The surface of the target covered by the binder combined a helical stretch, an adjacent β-strand and the loops around them. The target was an AsnC/Lrp ligand-binding-domain protein from Pseudomonadota, and the binder was a 122-residue nanobody.

Target sequence: MQTIFVMVKCQLGKAYDVAAAAVDKLDHVSEVYSISGQHDLMMKCTLDDDMDIGHFVTSELQLIDGITDTFTLITFNAFT

Starting nanobody sequence: QVQLVESGGGLVQPGGSLRLSCAASGFTISDAYLTWVRQAPGKGPEWIADINVNGKIYRDDSTKGRFTISRDNAKNTLYLQMTSLKPEDTALYYCTAIDFGGAHRGEPEDYRGPGTQVTVSS

Co-folded model of the target and the binder:
């Protein structure tokens, strides 16, 4: 399993709808947080090791209506 | 500075062809996931195709017989060759990139161009 975090900026008033759609429609989105700063949401995504990160983000995540921008953070190490 | 700049759009008649270009600067496209997306007025974004860092292509089934994604690493440019254009292909076409090699080493960045308009009309 590989983990990514995607910060998401939403159209005004759309953050709740975007979060709900992500949880409902995207099996690989495990957690969604409302955050402060330049983005509105942080999405934790847990992907299979053979999944193409860019393909997931562009063909699934970014297509949720109401998203204006994403910022993808990949992880290299889990410190546990 | 990272930029993505699309060009090659315009007005074309049904059945026509266009080649869109997405010129990248500030990063090396061979290190990035590269994508074409379109959005018609009042509709959500529609994914068309992407190329991963290893050169693997994913394409939307509805356009895969008419649209071909490619890249030229020497020119740092992504292309979309469109043929047999239909009025329903009218949209703003833009490219995106997820650059894992980044302008800041080890930090991926998501980039989006301003887009180029394609209008298919008699």
């Amino acid at each position: 399993m590989q983990t990514i975090f995607v910060m998401v900026k939403c159209q005004l008033g759309k953050a709740y709808d975007v979060a709900a759609a992500a949880v409902d429609k995207l099996d690989h989105v495990s957690e969604v947080y409302s955050i402060s700063g330049q983005h509105d949401l942080m999405m934790k995504c847990t992907l299979d090791d053979d999944m193409d990160i860019g393909h997931f983000v562009t063909s699934e995540l970014q297509l949720i209506d109401g998203i204006t921008d994403t910022f993808t953070l990949i992880t290299f190490n889990a410190f546990t | 500075q990272v930029q993505l700049v699309e060009s090659g759009g315009g007005l074309v008649q049904p059945g026509g062809s266009l080649r869109l270009s997405c010129a990248a600067s500030g990063f090396t496209i061979s290190d990035a996931y590269l994508t074409w997306v379109r959005q018609a007025p009042g509709k959500g974004p529609e994914w068309i195709a992407d190329i991963n860092v290893n050169g693997k292509i994913y394409r939307d089934d509805s356009t895969k017989g008419r649209f071909t994604i490619s890249r030229d690493n020497a020119k740092n440019t992504l292309y979309l060759q469109m043929t047999s254009l239909k009025p329903e292909d009218t949209a703003l076409y833009y490219c995106t990139a997820i650059d894992f090699g980044g302008a800041h080493r080890g930090e991926p960045e998501d980039y989006r161009g301003p887009g180029t308009q394609v209008t298919v009309s008699s």

Nothing was measured at the bench: all structures and effects on binding were computed predictions. Each mutant was made from the best nanobody so far, called the baseline, and compared with it. The starting design could not be placed reliably on the target.

With leucine in place of Tyr33 (CDR1) and tyrosine in place of Asp50 (CDR2), the modelled complex seemed more loosely bound. One site lost an aromatic ring and the other exchanged a small acid for one, but no dependable pose showed which change mattered.

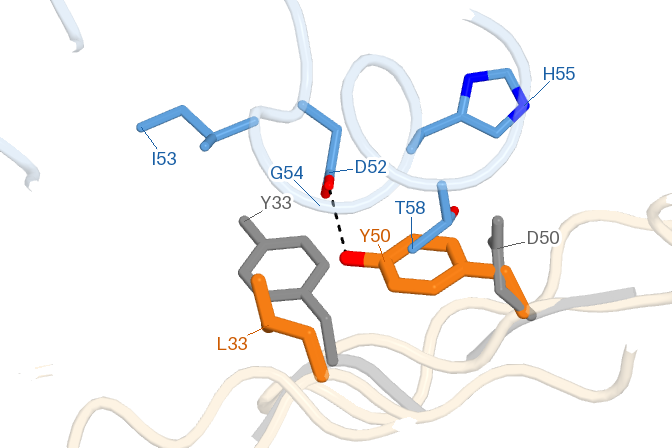
Leucine at 33 and tyrosine at 50 near target Gly54, His55 and Thr58, with old side chains gray, new ones orange and target residues blue. Only one of the repeated predictions is pictured each time, with dashes for its possible hydrogen bonds; the discussion ignores those that don't recur across predictions.

Following the introduction of valine in place of Asn52 and asparagine in place of Tyr58, both in CDR2, the complex was predicted to be less stable. The mutations removed a hydrogen-bonding amide at 52 and a broad ring at 58, although their partners on the target could not be assigned.

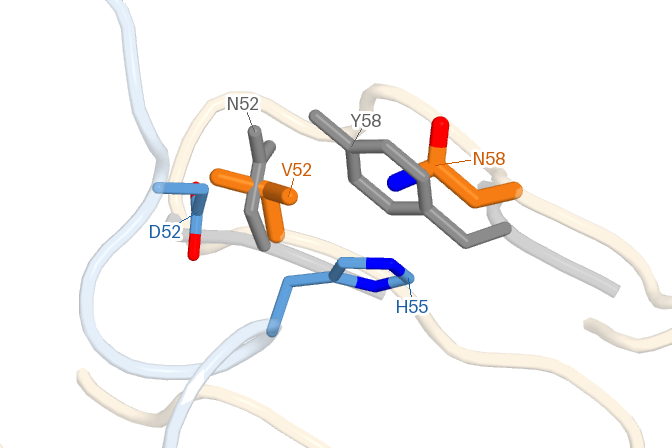
Valine at 52 and asparagine at 58, with target Asp52 and His55.

Against the baseline, the mutant with aspartate in place of Tyr58 lost on predicted affinity. This single mutation indicated that a short acid suited the position less well than tyrosine. With the pose uncertain, either the missing ring or the added charge could have been responsible.

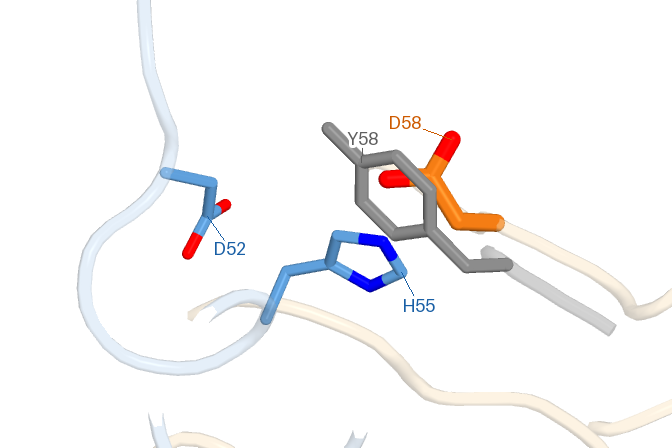
Aspartate at 58, with target Asp52 and His55.

In this binder, glutamate in place of Asp50 and arginine in place of Tyr58 did not appreciably alter predicted binding. Glutamate kept the charge at 50 and arginine kept a large side chain at 58, but opposing effects could also have cancelled. The binding mode remained unresolved, and the mutations were not retained.

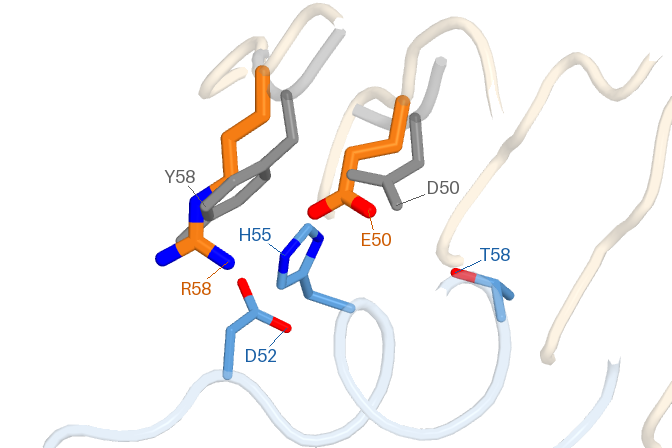
Glutamate at 50 and arginine at 58, with target Asp52, His55 and Thr58.

With lysine in place of Asn52 and valine in place of Glu107 (CDR3), the modelled complex seemed less tightly bound. Both mutations shifted the nanobody towards positive charge, but there were no trustworthy contacts to connect that shift to the loss.

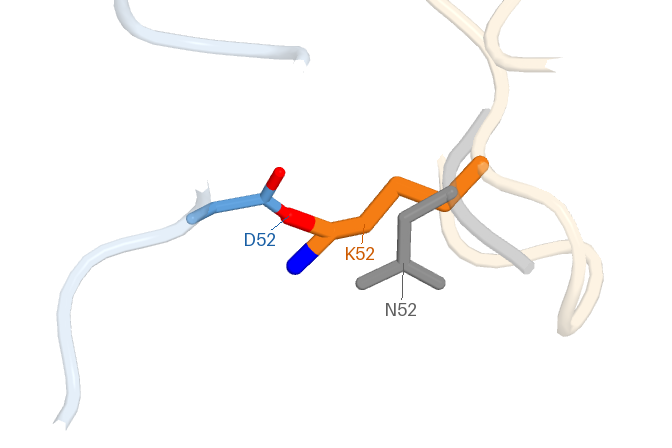
Lysine at binder position 52, with target Asp52.

Following substitution of phenylalanine for Asn52 and histidine for Tyr58, the computed complex was less stable. CDR2 gained a bulky hydrophobic ring at one site and a smaller, more polar ring at the other. Its placement was too uncertain to explain the result.

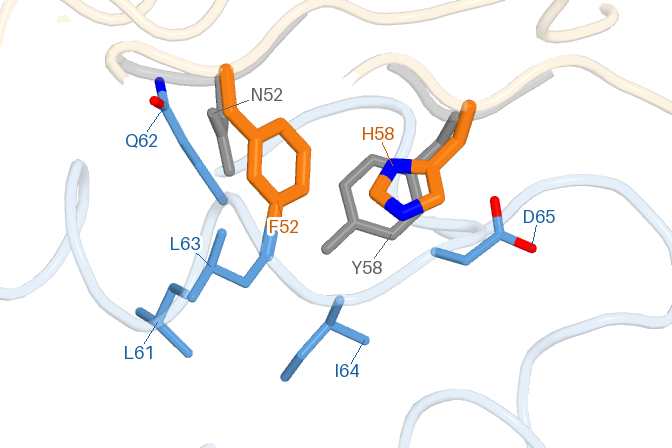
Phenylalanine at 52 and histidine at 58, with target Gln62, Leu63 and Asp65 and the old binder laid onto the new pose.

Against the baseline, the mutant with isoleucine in place of Glu107 roughly tied on predicted affinity. The acid at this CDR3 position therefore seemed dispensable, and a branched hydrocarbon offered no evident advantage. The pose stayed unsettled and the baseline was unchanged.

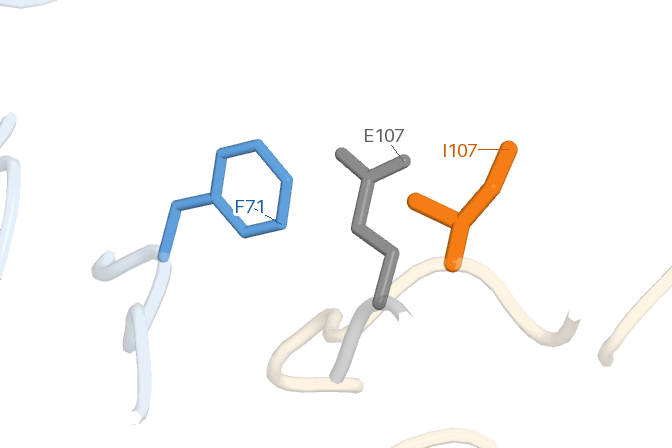
Isoleucine at 107, with target Phe71.

In this binder, leucine in place of Phe100 and asparagine in place of Asp110 reduced predicted binding. Both CDR3 mutations were conservative, the first keeping hydrophobicity without the ring and the second keeping shape without the charge. No reliable structure distinguished their effects.

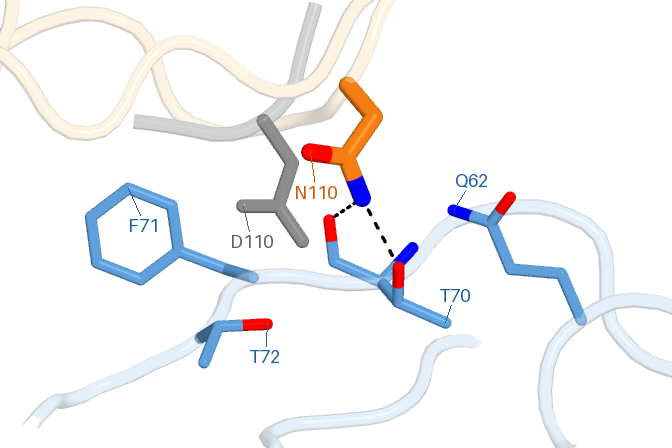
Asparagine at 110, with target Gln62, Thr70, Phe71 and Thr72.

With glutamine in place of Tyr33 and lysine in place of Asn52, the complex was predicted to be more loosely bound. Every mutant lacking Asn52 had now fared worse, but each carried a second mutation and had an ill-defined pose, so the asparagine could not be singled out.

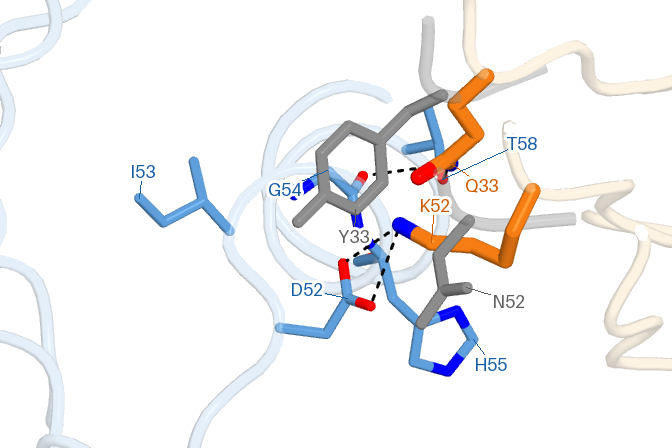
Glutamine at 33 and lysine at 52, with target Asp52, Gly54 and His55.

Following the introduction of threonine in place of both Pro108 and Asp110, the modelled complex was less stable. CDR3 lost a backbone constraint and a negative charge together, again with no interpretable contacts. The starting design remained the baseline.

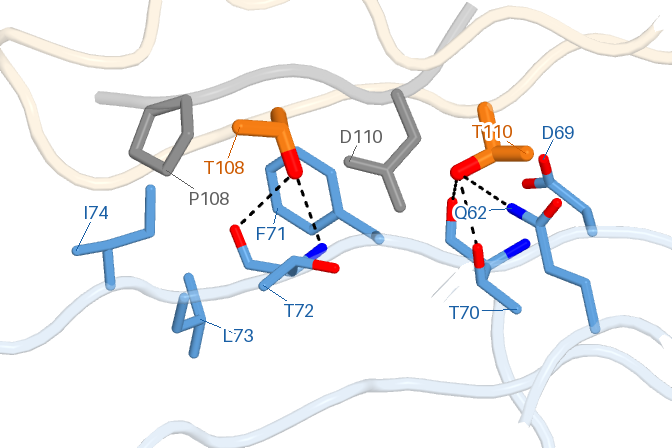
Threonines at 108 and 110, with target Asp69, Thr70, Phe71 and Thr72.

Against the baseline, the mutant with proline in place of Glu109 won on predicted affinity. The nanobody now adopted a well-defined pose, with Pro109 of CDR3 resting against Phe71 and Thr72 of the target strand. Proline offers a compact nonpolar ring and restricts the backbone, so it may have both suited the aromatic surface better than glutamate and steadied the loop. This mutant became the baseline.

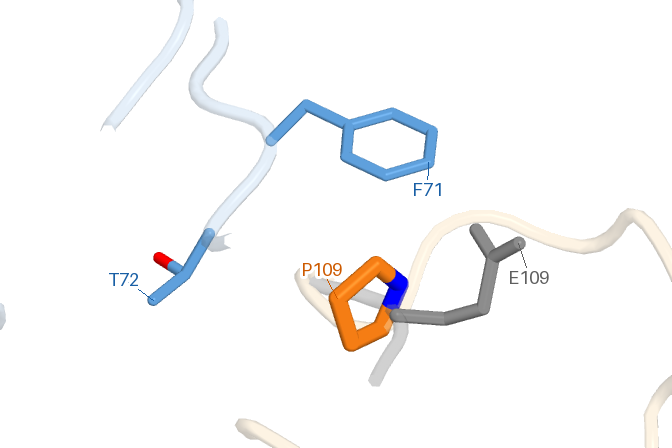
Proline at 109, with target Phe71 and Thr72.

In this binder, asparagine in place of Thr35 (CDR1) and leucine in place of Asp110 sharply reduced predicted binding. Thr35 had touched and hydrogen-bonded to Thr58 of the target helix. Asp110 had lain along target Thr70, Phe71 and Thr72, hydrogen-bonding to the threonines and to the backbone of Thr72. The mutant could no longer be positioned with confidence. A leucine side chain cannot make such bonds, which was a plausible cause, although the mutation at 35 may also have contributed.

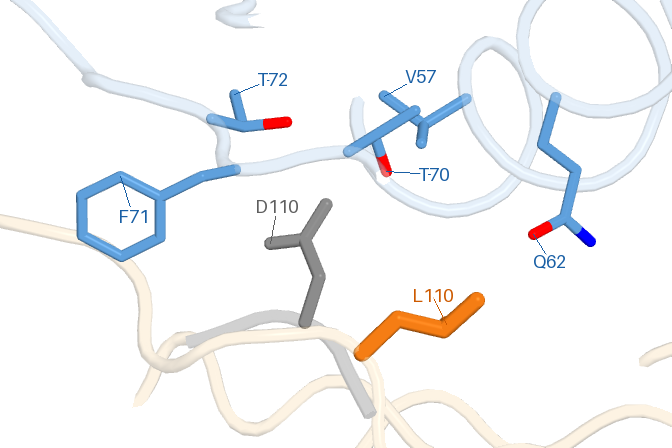
Leucine at 110, with target Val57, Gln62, Thr70, Phe71 and Thr72.

With lysine in place of Tyr33 and glutamine in place of Thr35, the modelled complex seemed far more loosely bound. Tyr33 had covered target Asp52 and Gly54 while Thr35 bonded to target Thr58, and no dependable pose survived their replacement. Glycine leaves a shallow patch that a flat ring can cover, and long, flexible side chains may have fitted this close approach poorly.

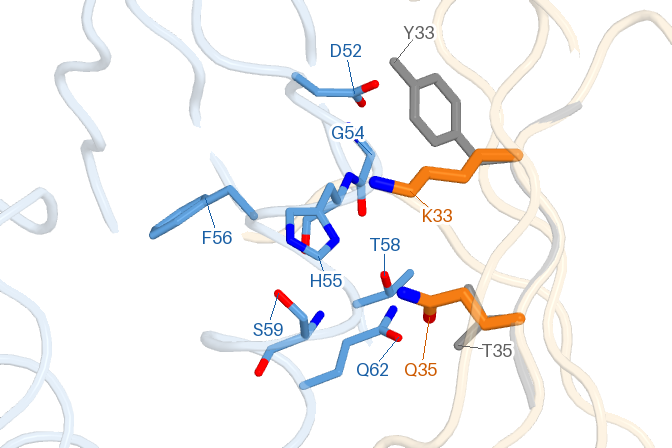
Lysine at 33 and glutamine at 35, laid onto the earlier design's pose, with target Asp52, Gly54, His55 and Thr58.

Following substitution of phenylalanine for Asp50 and histidine for Tyr58, the complex was predicted to be less stable. Asp50 had hydrogen-bonded to target His55 and Thr58, and Tyr58 had leaned on target Asp52 and His55. The mutant's own contacts were uncertain, but phenylalanine put bulk with no hydrogen-bonding capacity into a polar site, which probably suited it poorly.

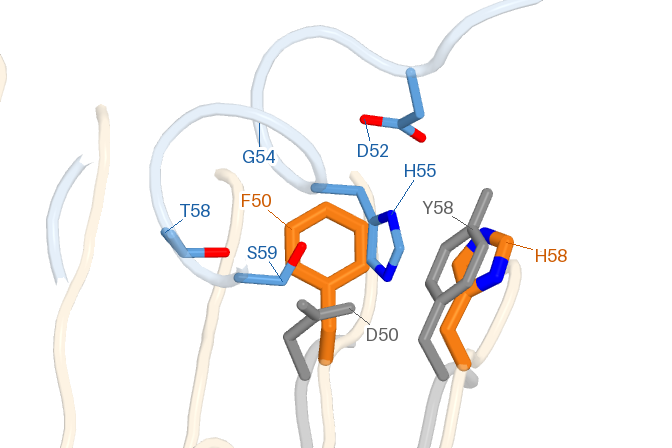
Phenylalanine at 50 and histidine at 58, with target Asp52, His55 and Thr58.

Against the baseline, the mutant with histidine in place of Tyr33 and lysine in place of Tyr58 won on predicted affinity by a wide margin. Whereas Tyr33 had contacted target Asp52 and Gly54, His33 sat against Gly54 and His55 and hydrogen-bonded to the backbone of the latter. Lys58 kept the contact with target His55 but not that with Asp52. Elsewhere, Asp50 lost its bond to target Thr58, and Phe100 its contact with target Thr72. The contacts suggested that a smaller, polar ring at 33 fitted the helix better, though the mutations were not tested separately. Both were carried forward.

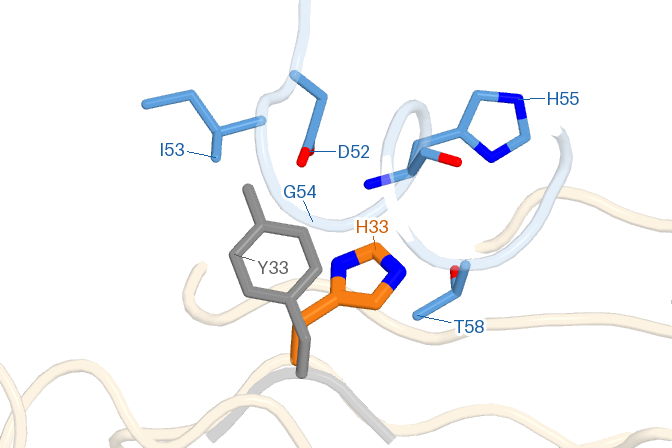
Histidine at 33, with target Asp52, Gly54 and His55.

In this binder, glycine in place of Lys58 and tyrosine in place of Pro108 greatly reduced predicted binding. Lys58 had touched target His55, whereas glycine made no lasting contact. Pro108 had rested on target Phe71; Tyr108 instead met Ile74 and formed a main-chain hydrogen bond with Thr72. CDR3 appeared to shift along the strand, with Gly106 bonding to the backbone of target Ile74 and Glu107 reaching target Phe71 and Leu73. Meanwhile, Phe100 left target Ile53 and Ile74, and Pro109 left target Thr72. The new backbone bonds apparently did not repay the packing lost in CDR2 and CDR3.

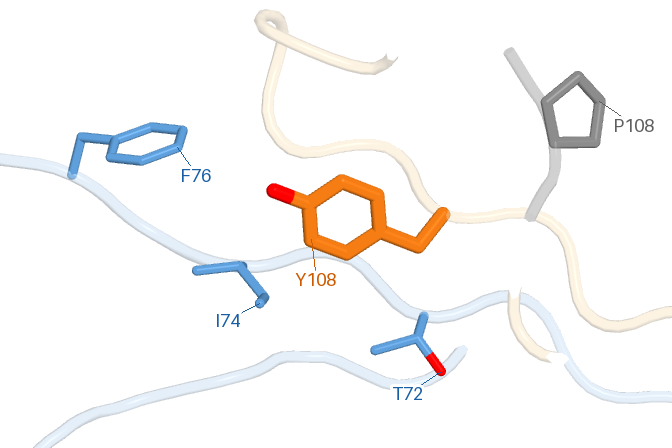
Tyrosine at 108, with target Thr72, Ile74 and Phe76 and the old binder laid onto the new pose.

With tyrosine in place of Phe100 and lysine in place of Asp110, the computed complex seemed much more loosely bound. Phe100 had nestled against target Ile53 and Ile74, and Asp110 had bonded to target Thr70 and Thr72; the mutant had no credible pose. A hydroxyl may have been unwelcome beside the isoleucines, and lysine could not accept hydrogen bonds as the carboxylate could. Every replacement of Asp110 had accompanied a loss, though always alongside another mutation.

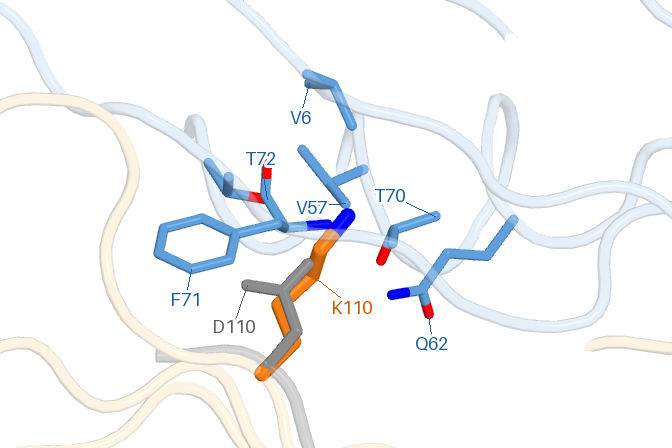
Lysine at 110, laid onto the earlier design's pose, with target Thr70, Phe71 and Thr72.

Following the introduction of tyrosine in place of Lys58 and lysine in place of Pro108, the complex was predicted to be more stable. Lys108 kept the contact that proline had made with target Phe71, and added a salt bridge to target Asp69 and a hydrogen bond to the backbone of Thr70. Lysine seemed well matched to this spot, its hydrocarbon stem able to lie on the ring while its amine reached the acid. The restored Tyr58 touched target Asp52 as well as His55 and hydrogen-bonded to the former, and Asp50 regained its bond to target Thr58. Either mutation could have supplied the gain, and both were kept.

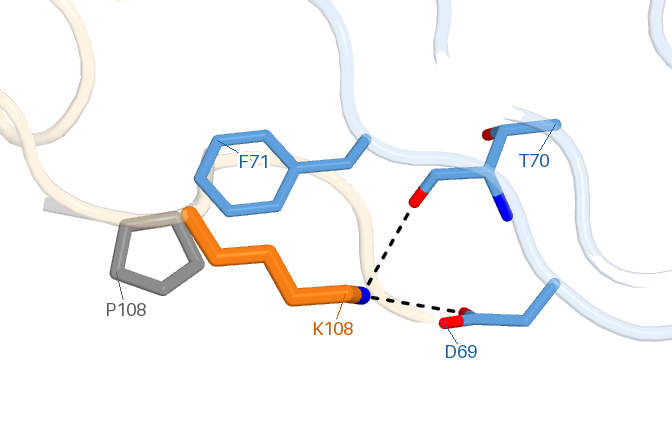
Lysine at 108, with target Asp69, Thr70 and Phe71.

Against the baseline, the mutant with glycine in place of His104 (CDR3) and tyrosine in place of Pro109 lost heavily on predicted affinity. His104 had lain against target Phe76, and glycine held no persistent contact. Tyr109 still met target Phe71 but no longer Thr72, and Lys108 lost its bond to the backbone of target Thr70. Adding a glycine while removing a proline may also have slackened the loop. Neither mutation was retained.

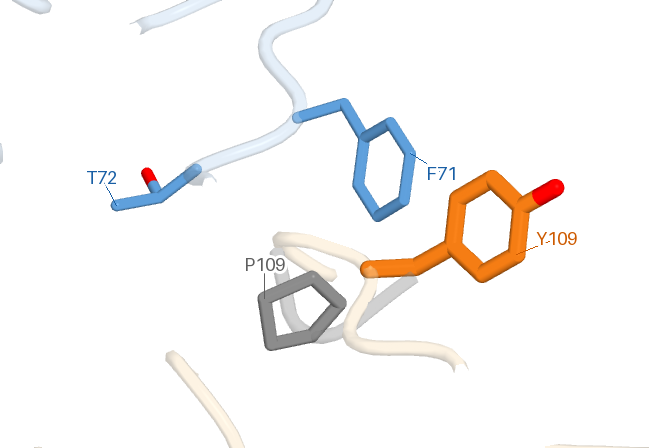
Tyrosine at 109, with target Phe71 and Thr72.

The best design overall carried histidine in place of Tyr33, lysine in place of Pro108 and proline in place of Glu109, with position 58 returned to tyrosine. It far surpassed the starting design in predicted binding, and its interface was modelled with confidence.

Final nanobody sequence: QVQLVESGGGLVQPGGSLRLSCAASGFTISDAHLTWVRQAPGKGPEWIADINVNGKIYRDDSTKGRFTISRDNAKNTLYLQMTSLKPEDTALYYCTAIDFGGAHRGEKPDYRGPGTQVTVSS

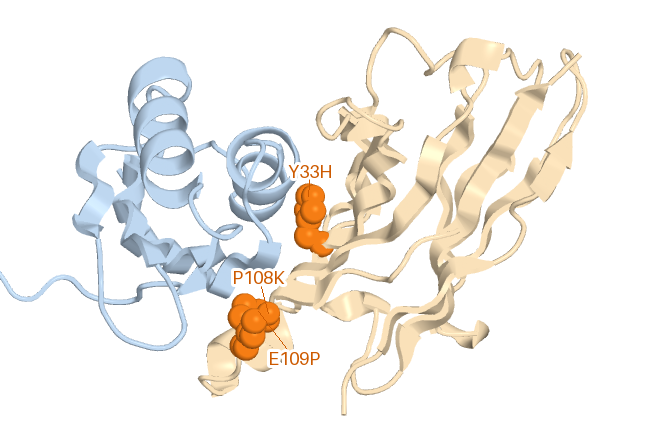
The whole final complex, with the target pale blue, the binder pale orange and side chains that differ from the start as orange spheres.

Taken together, the predictions favored a binder that engaged both the helix and the strand. On the helical side, they favored a compact polar ring at 33 against target Gly54 and His55, and short hydrogen-bonding side chains at 35 and 50: threonine for target Thr58, and aspartate for target His55 and Thr58. Binder Asn52 and Tyr58 supplied hydrogen bonds to target Asp52. Positions that were never varied added nonpolar cover, with framework Pro45 and Trp47 on target Leu63, Trp47 also on His55 and Ser59, and binder Ile98 on target Val57 and Thr58.

Along the strand, the predictions favored lysine at 108 for target Asp69, proline at 109 on target Phe71 and Thr72, and aspartate at 110 for target Thr70 and Thr72. Rings flanked this segment, Phe100 on target Ile53 and Ile74 and His104 on target Phe76. Only the benefit of Pro109 was isolated by a single mutation. Largely on the evidence of paired mutations, the predictions argued against replacing Asp110, placing an aromatic ring at 50 or an acid at 58, putting long flexible side chains at 33 and 35, introducing tyrosine at 108 or 109, and cutting the contacting side chains at 58 and 104 back to glycine.